# Tuning a minibinder against a Roseovarius acetyltransferase

The target is a GNAT family acetyltransferase from Roseovarius, possibly a single domain of the protein: MSHFNIRPAAIDDHAVCTSLLSRSYRRLLAPCYSSAVLAEALPVITLAAPGGLGTGRYFLAEEGARILAVGGWSDISPFGRACPQGHAHIRHLACDPESLRQGIGGGILARMVQTAQASGIRVLHCLSPHNAGPFYVATGFEALGEVAMRLTPELDLPVIHMRHALV

The starting design is a minibinder of 79 residues: MAYEKDGKYYLSLYASPVGPSYKLDQPPEGNEWRLNYVGHTITARVEDEEILSVSVDGKEVPFDPDEDTYVDELIERAK

This is the structural model for those sequences.
């Protein structure tokens, strides 16, 4: 029986969060994208947001000294623009690939939803790889359609735009 | 913006140079680019890859080409 605890992330968690993002995305995205696409995408998508960890909008799941998952939200889109009033985006939701448990990602997301609602957010968006769609659907997201995320002038990353109404 | 790439058609409601571009299920009909979205039809009137107006289920809604707009936001504007 696994026992994990969820807490707000702190600035001191930067190194462990960066390591977790790299391990998680490298393993879990490999089935969705060619190795060439992934090699170009990983450096762009594993950068931790500099101001995110101390804001109360990011959370870690831990079991003893191990960090099993991270996730946060922002009213700044992944593309650097303010989200519309009352909208926000999931940022950096990742679980350790060696600890893929059904309750961990859901627990992090519940804390993100709770804090987003308290901040006046009415809709939470995510840009999901295809293989994560079922997780988001199970937690209340609905798929809006396939989108191409242009990460560089030469690199599009196909994902599914999803949203979760919070009110 | 509205564009074609490798035989597929995309509609982007973002002014930013990077962002989501929604793939259409069928080619445009003349100047009308149709995106199906959770049971709604988003229709953009397009000239020279620029979106001139947007409607939701036949009702024109405010759209600012200089802002980043999510597609579900357009549905809320039509209510």
């Amino acid at each position: 029986m696994s026992h994990f605890n969820i807490r707000p992330a702190a600035i001191d968690d930067h190194a462990v969060c960066t390591s977790l993002l790299s391990r998680s995305y490298r393993r879990l995205l490999a089935p969705c994208y060619s190795s060439a696409v992934l090699a170009e995408a990983l450096p762009v998508i594993t950068l931790a947001a500099p101001g995110g960890l101390g804001t109360g909008r990011y959370f870690l799941a831990e079991e003893g000294a191990r960090i099993l998952a991270v996730g946060g939200w922002s009213d700044i889109s992944p593309f650097g623009r303010a989200c519309p009033q009352g909208h926000a985006h999931i940022r950096h939701l990742a679980c350790d690939p060696e600890s893929l448990r059904q309750g961990i990602g859901g627990g992090i997301l519940a804390r993100m939803v709770q804090t987003a609602q308290a901040s006046g957010i009415r809709v939470l968006h995510c840009l999901s790889p295809h293989n994560a769609g079922p997780f988001y659907v199970a937690t209340g997201f609905e798929a809006l359609g396939e989108v191409a995320m242009r990460l560089t002038p030469e690199l599009d990353l196909p994902v599914i735009h999803m949203r979760h109404a919070l009110v | 913006m509205a564009y074609e790439k490798d035989g597929k058609y995309y509609l982007s409601l973002y002014a930013s140079p990077v962002g989501p571009s929604y793939k259409l299920d069928q080619p445009p009909e003349g100047n009308e680019w149709r995106l199906n979205y959770v049971g709604h039809t988003i229709t953009a009137r397009v000239e020279d890859e620029e979106i001139l107006s947007v409607s939701v289920d036949g009702k024109e809604v405010p759209f600012d080409p200089d802002e980043d707009t999510y597609v579900d936001e357009l549905i809320e504007r039509a209510k």

The target site includes strand residues H87, H125, E142, L144, E146 through T152, D156, H161 and R163, along with loop residues S77, F79, R81 and P84. It offers charged side chains, aromatic and aliphatic surfaces, and backbone groups capable of hydrogen bonding.

All structures and binding effects here are computed and would need confirming by experiment. Each candidate adds mutations to the working design, the best binder sequence so far, and is compared with it.

## 1. Mutations S21E, V38I and D68S

Combining S21E in the binder's third strand with V38I and D68S in its loops gives a predicted loss. Neither this candidate nor the starting design has a reliable placement on the target, so contacts cannot explain the difference. The starting sequence remains the working design.

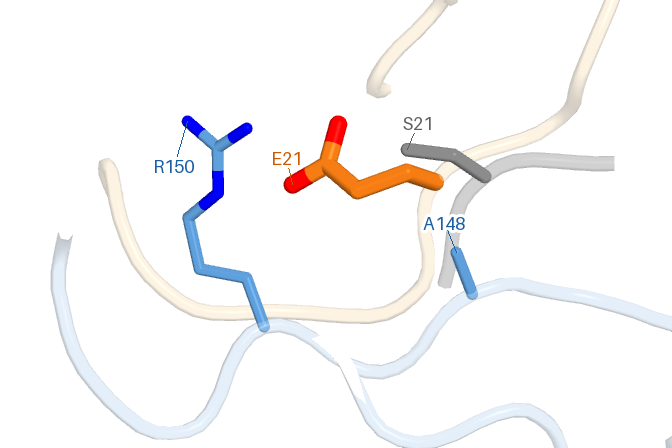
Binder mutation S21E is shown with target A148 and R150, with the old side chain in gray, the new one in orange and target residues in blue. The close-ups each come from a single predicted structure, whose polar contacts are dashed; the description keeps to bonds found in a majority of the models.

## 2. Mutations Y22H, D72R and E73I

With Y22H in the third strand and D72R and E73I in the helix, the candidate comes out behind in the prediction. The helix loses two negative charges and acquires a positive one, but the binder still has no dependable docking position from which to read a cause. The mutations are dropped.

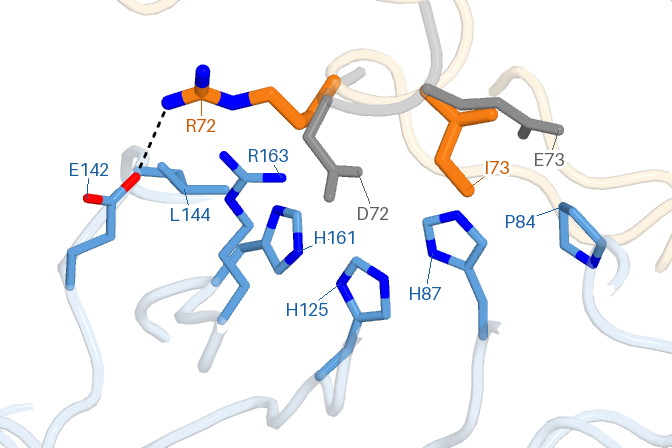
Binder mutations D72R and E73I are shown with target P84, H87, H125, E142, L144, H161 and R163.

## 3. Mutations V18A and S55E

Computed binding goes up with V18A in a loop and S55E in the sixth strand. The binder now takes a defined position, with its A18 grazing target F79 and R150 and its E55 making no consistent contact. Such sparse contacts do not explain the gain, and neither mutation can be credited alone. Both enter the working design.

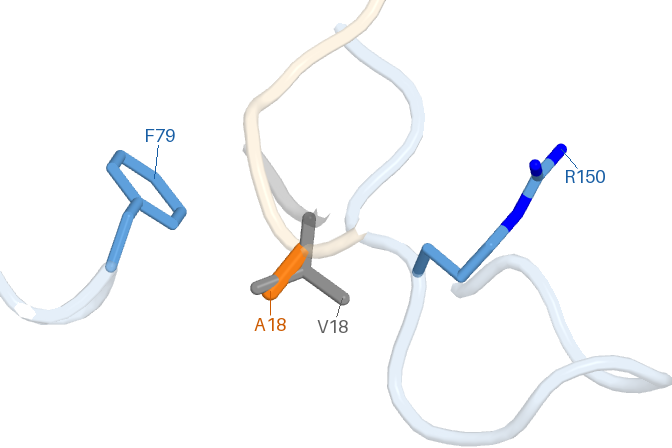
Binder mutation V18A is shown with target F79 and R150.

## 4. Mutations Y37E, D68E and Y70W

Y37E in the fourth strand, together with the loop mutations D68E and Y70W, makes the binder less likely to bind, by the model. Binder Y37 lies against target L144 and H161, whereas glutamate trades that packing for a hydrogen bond to the backbone of target G145. Binder E68 still touches target R81, but replaces the aspartate's salt bridge with a hydrogen bond to target S77.

Tryptophan at binder position 70 leaves target C83 and P84 for F79, H89, L127 and H161, and binder D72 loses contact with target H87. The new contacts apparently do not repay the loss of aromatic packing and a charge pair. The working design stands.

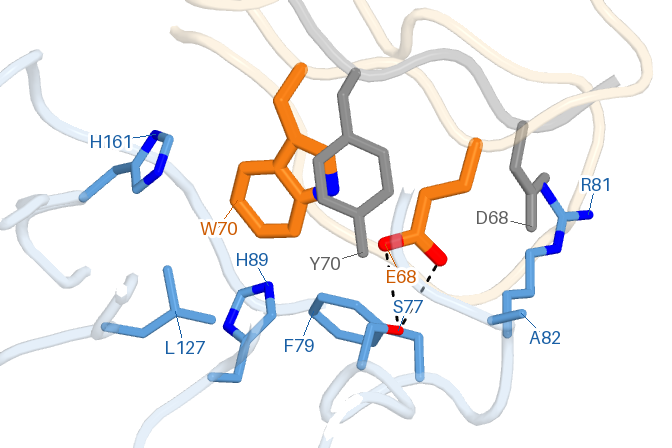
Binder mutations Y70W and D68E are shown with target S77, F79, R81, A82, H89, L127 and H161.

## 5. Mutation Y10W

Y10W, in the second strand, brings a predicted gain. Both rings rest on target A148, and the larger indole plausibly covers this small nonpolar side chain more fully. Elsewhere, binder Y70 picks up a hydrogen bond to the backbone of target A82. As the only mutation, Y10W earns the credit and is carried forward.

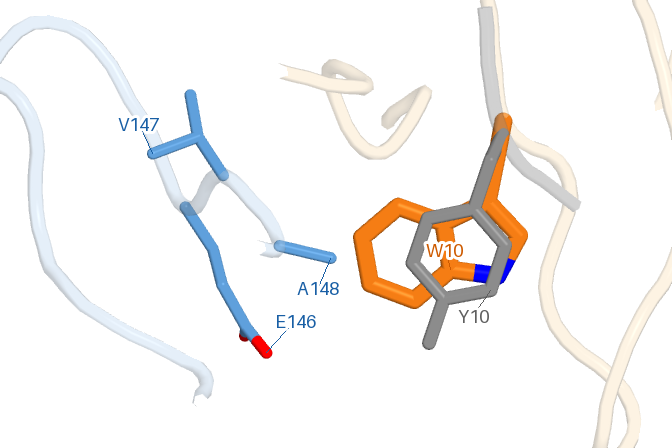
Binder mutation Y10W is shown with target E146, V147 and A148.

## 6. Mutations A18G and Y22F

A18G in the loop and Y22F in the third strand send computed binding sharply down. Binder G18, like the alanine, only brushes target F79 and R150, and now M149 as well. Binder F22 retains the packing on target V147 but lacks the hydroxyl that bonds to target H161.

The binder shifts, separating its K23 from target E146 and its Y37 from target H161. New contacts form from binder D66 to target R81 and from binder Y70 to target H89 and H125. The missing hydroxyl or a more flexible loop may loosen the pairing of binder and target strands. Neither mutation is kept.

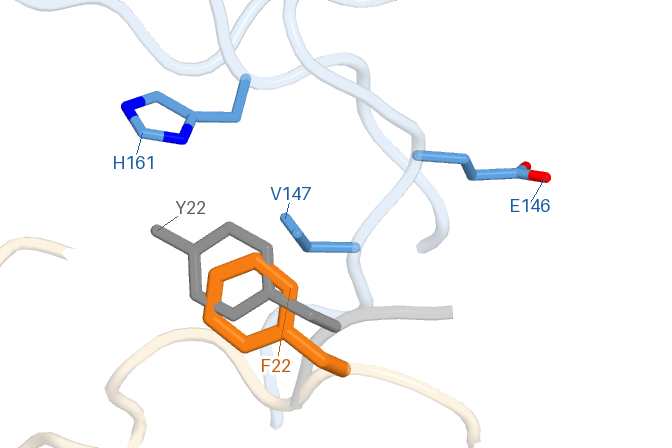
Binder mutation Y22F is shown with target E146, V147 and H161.

## 7. Mutations K23Y and Y70D

The pairing of K23Y in the third strand with Y70D in a loop falls far behind in the prediction. In the working design, binder K23 lies against target E146, and their backbones share a hydrogen bond. Binder Y70 packs among target S77, R81, C83 and P84, bonding to S77 and the backbones of R81 and A82.

The candidate cannot be placed reliably. Disturbing two separate attachment points may be too much, though their shares of the loss are unknown. The working design is unchanged.

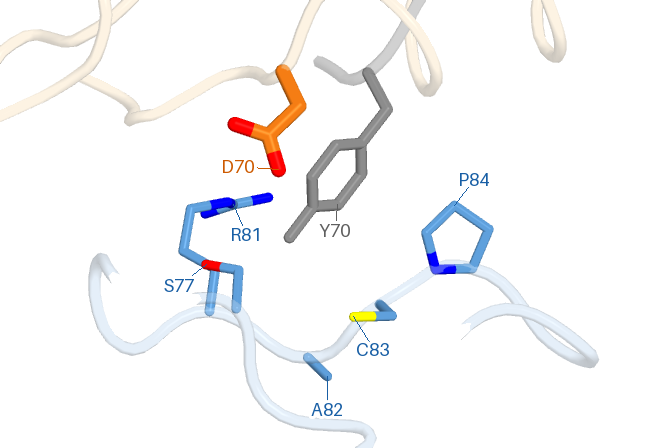
Binder mutation Y70D is shown with target S77, R81, A82, C83 and P84.

## 8. Mutation Y70E

On its own, the loop mutation Y70E produces a predicted loss. Of the tyrosine's hydrogen bonds and broad packing against the target loop, glutamate preserves only the contact with target P84. That reduced coverage probably accounts for the cost in this sequence, and the working design keeps its tyrosine.

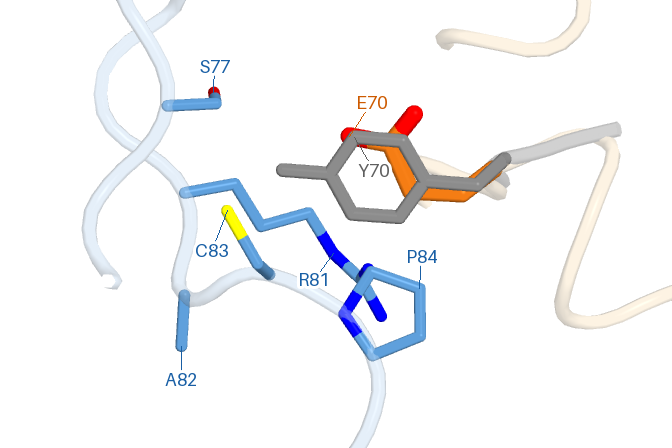
Binder mutation Y70E is shown with target S77, R81, A82, C83 and P84.

## 9. Mutations D68S, Y70F and E73R

With D68S and Y70F in the loop and E73R in the helix, the binder is far less likely to bind, by the model. Beforehand, binder D68 bonds to target R81 through its backbone, while binder E73 forms a salt bridge with that arginine and touches target P84.

The candidate has no trustworthy bound arrangement. Removing two acids and adding a positive charge near target R81 is plausibly unfavorable, and phenylalanine also lacks the hydrogen-bonding hydroxyl of binder Y70. All three mutations are discarded.

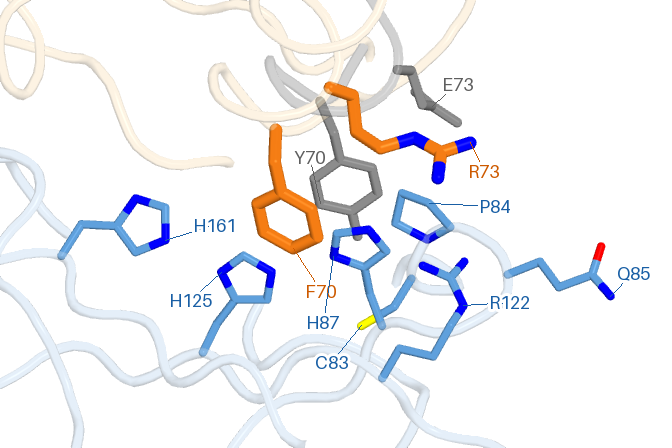
Binder mutations Y70F and E73R are shown with target C83, P84, Q85, H87, R122, H125 and H161.

## 10. Mutations A18W and Y22I

Computed binding goes down when A18W in the loop accompanies Y22I in the third strand. Binder W18 packs against target R150 more fully than alanine does. Binder I22, however, only skims target E146 and V147, without the tyrosine's bond to target H161.

The binder moves, gaining hydrogen bonds from its Y3 to target R150 and from its Y37 to target H161. It loses the backbone bonds from its K23 to target E146 and from its D68 to target R81, which may outweigh those additions. The working design stays as it is.

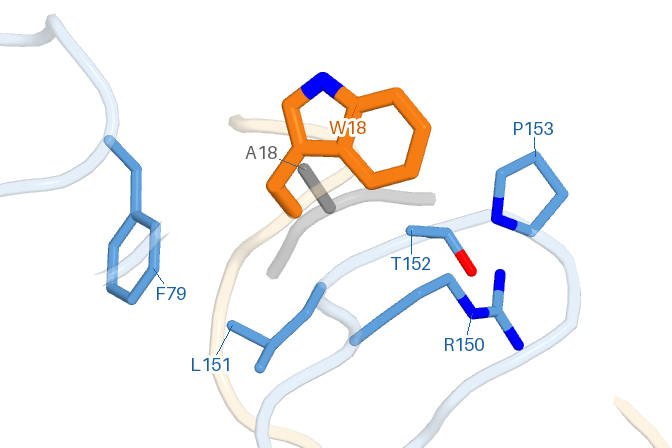
Binder mutation A18W is shown with target F79, R150, L151, T152 and P153.

## 11. Mutations P20L, S21A and V38I

A predicted loss follows from P20L and S21A in the third strand plus V38I in a loop. Binder L20 extends the proline's packing on target F79 to L127, and binder A21 keeps the backbone bond to target A148. Binder I38 holds target L144 but loses R163.

The binder again changes position. Its G19 gains a backbone bond with target R150, and its D66 and D68 gain interactions with target R81, but its Y22 releases target H161 and its K23 releases target E146. One end of the strand seems to attach at the other's expense. The candidate is set aside.

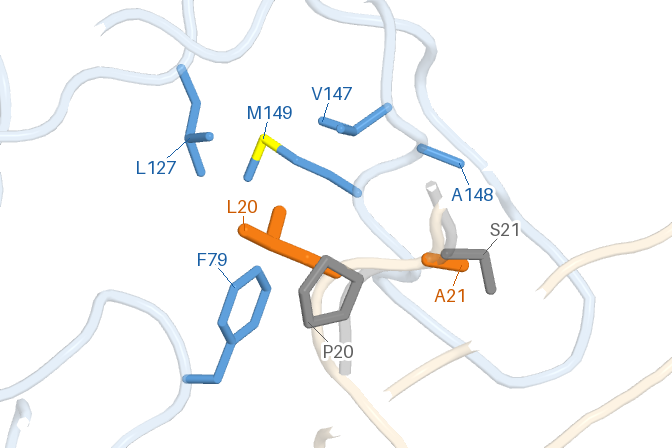
Binder mutations P20L and S21A are shown with target F79, L127, V147, A148 and M149.

## 12. Mutations A18V, Y22H and Y70E

Together, the loop mutations A18V and Y70E and the strand mutation Y22H come out far ahead in the prediction. The restored binder V18 lightly touches target F79, R150, L151 and T152. Binder H22 gives up the tyrosine's hydrogen bond and only grazes target E146, V147 and H161, while binder E70 contacts just target P84.

The notable additions lie elsewhere, around target R150: binder M1 packs against it, binder S12 hydrogen-bonds to it, and so does the backbone of binder S16. Better seating around this arginine may explain the gain. Since Y70E alone gives a predicted loss and Y22H appears in an earlier losing candidate, the benefit seems to depend on context. All three mutations pass into the working design.

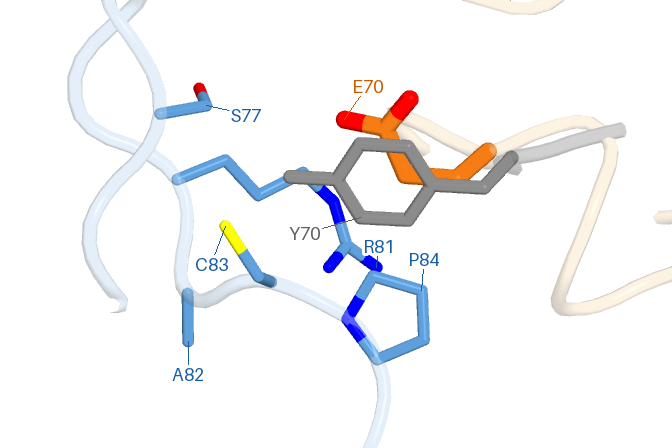
Binder mutation Y70E is shown with target S77, R81, A82, C83 and P84.

## 13. Mutations K8H, S21V and D72N

K8H in the second strand, S21V in the third and D72N in the helix cause a large predicted loss. In the working design, binder K8 forms a salt bridge with target E146, binder S21 bonds to target R150 and the backbone of A148, and binder D72 touches target H87.

No reliable complex emerges. Histidine is shorter than lysine and usually neutral, and valine lacks serine's hydroxyl, so two polar links are probably compromised at once. None of the mutations is retained.

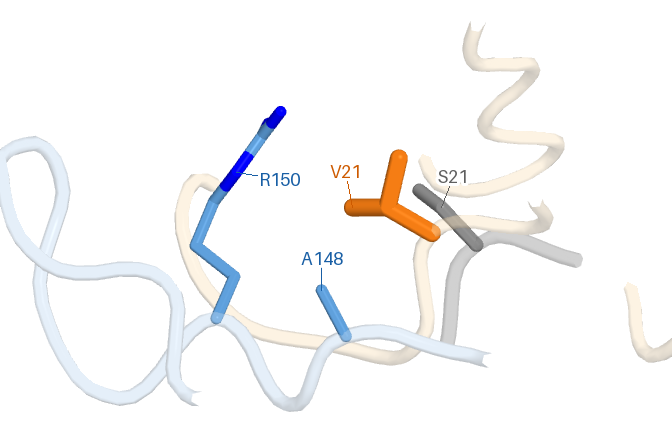
Binder mutation S21V is shown with target A148 and R150.

## 14. Mutation G19E

Computed binding drops steeply with G19E in the third strand. Binder G19 shares a backbone hydrogen bond with target R150, whereas the glutamate version has no dependable placement. Although an acid might seem to suit an arginine, this position probably needs glycine's small size or backbone freedom. Glycine stays.

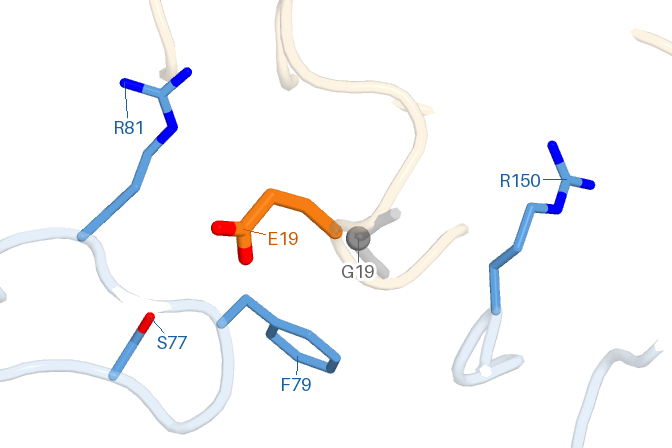
Binder mutation G19E is shown with target S77, F79, R81 and R150.

## 15. Mutations E70K and D72G

E70K in the loop and D72G in the helix leave the binder much less likely to bind, by the model. Binder E70 and D72 rest on target P84 and H87, respectively, and without them the docking becomes uncertain. Lysine may be repelled by nearby target R81, while glycine removes a contacting side chain and may weaken the helix. The working design keeps both acids.

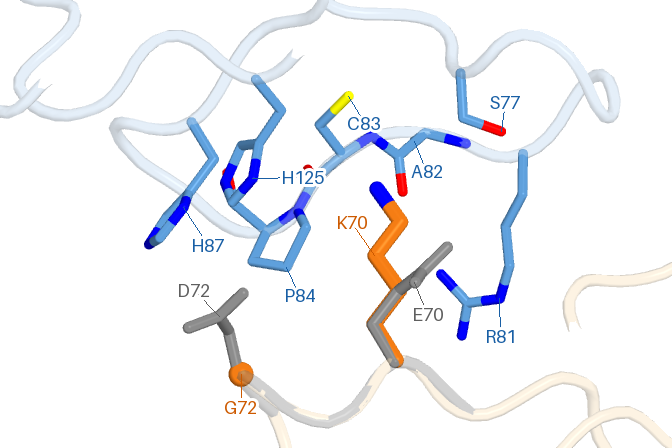
Binder mutations E70K and D72G are shown with target S77, R81, A82, C83, P84, H87 and H125, with the candidate overlaid on the earlier design's pose.

## 16. Mutations Y3F and K23Y

The candidate carrying Y3F in the first strand and K23Y in the third comes out behind in the prediction. Binder Y23 preserves the lysine's packing and backbone bond with target E146, though not its positive charge. Binder F3 loses the tyrosine's faint contact with target R150.

Binder M1 and S12 also part from that arginine, and binder W10 from target V147, suggesting a looser fit across the binder's sheet. The mutations are not adopted.

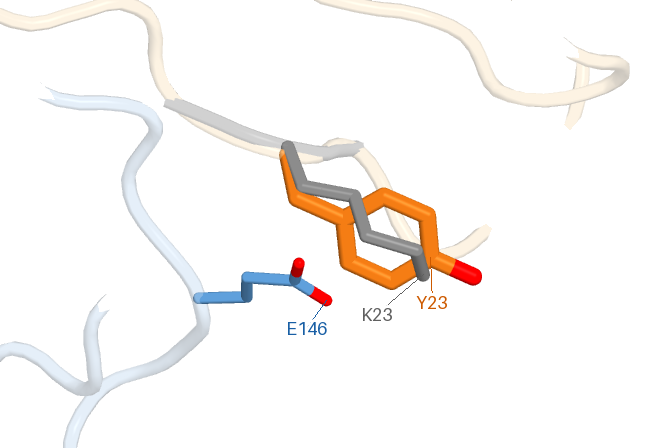
Binder mutation K23Y is shown with target E146.

## What the predictions favor

The best design is candidate 12: MAYEKDGKYWLSLYASPVGPSHKLDQPPEGNEWRLNYVGHTITARVEDEEILSVEVDGKEVPFDPDEDTEVDELIERAK

It differs from the start by Y10W, Y22H, S55E and Y70E, with position 18 back at valine. It comes out far ahead of the start in the prediction, and its interface is modelled with confidence.

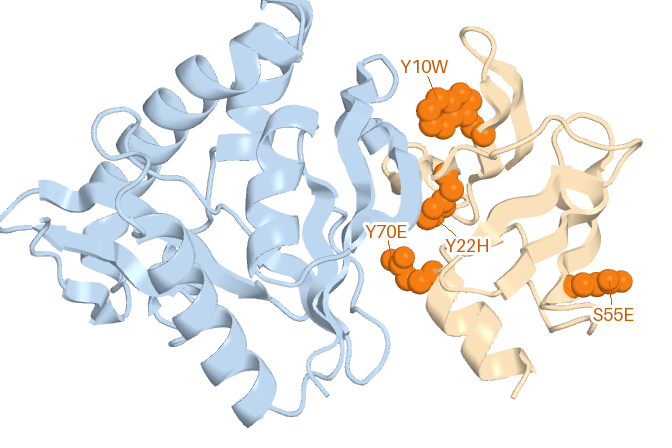
The final complex is shown with the target in pale blue, the binder in pale orange and side chains that differ from the start as orange spheres.

The predictions favor a binder strand paired with the target's, with backbone bonds from binder G19, S21 and K23 to target R150, A148 and E146, respectively. Target R150 is further held by the small hydroxyl side chains of binder S12 and S21, the backbones of binder S16 and P17, and packing from binder M1. Positive side chains suit the target's acids, with binder K8 meeting E146 and binder K5 meeting D156.

Aromatic and nonpolar side chains supply the packing. Binder W10 covers target E146 through A148, binder Y14 and P20 meet target F79, and binder Y37 and V38 lie over target L144, reaching H161 and R163. An acidic stretch of binder D68, E70, D72 and E73 faces target R81, P84 and H87, with E73 providing the salt bridge. Binder positions 18, 22 and 70 are best judged together.

The clearest change to avoid is replacing binder G19 with a bulky, charged residue. Evidence from combined mutations also argues against placing positive charge in the acidic stretch, stripping polar partners from target E146 and R150, or adding local packing at the cost of the strand pairing.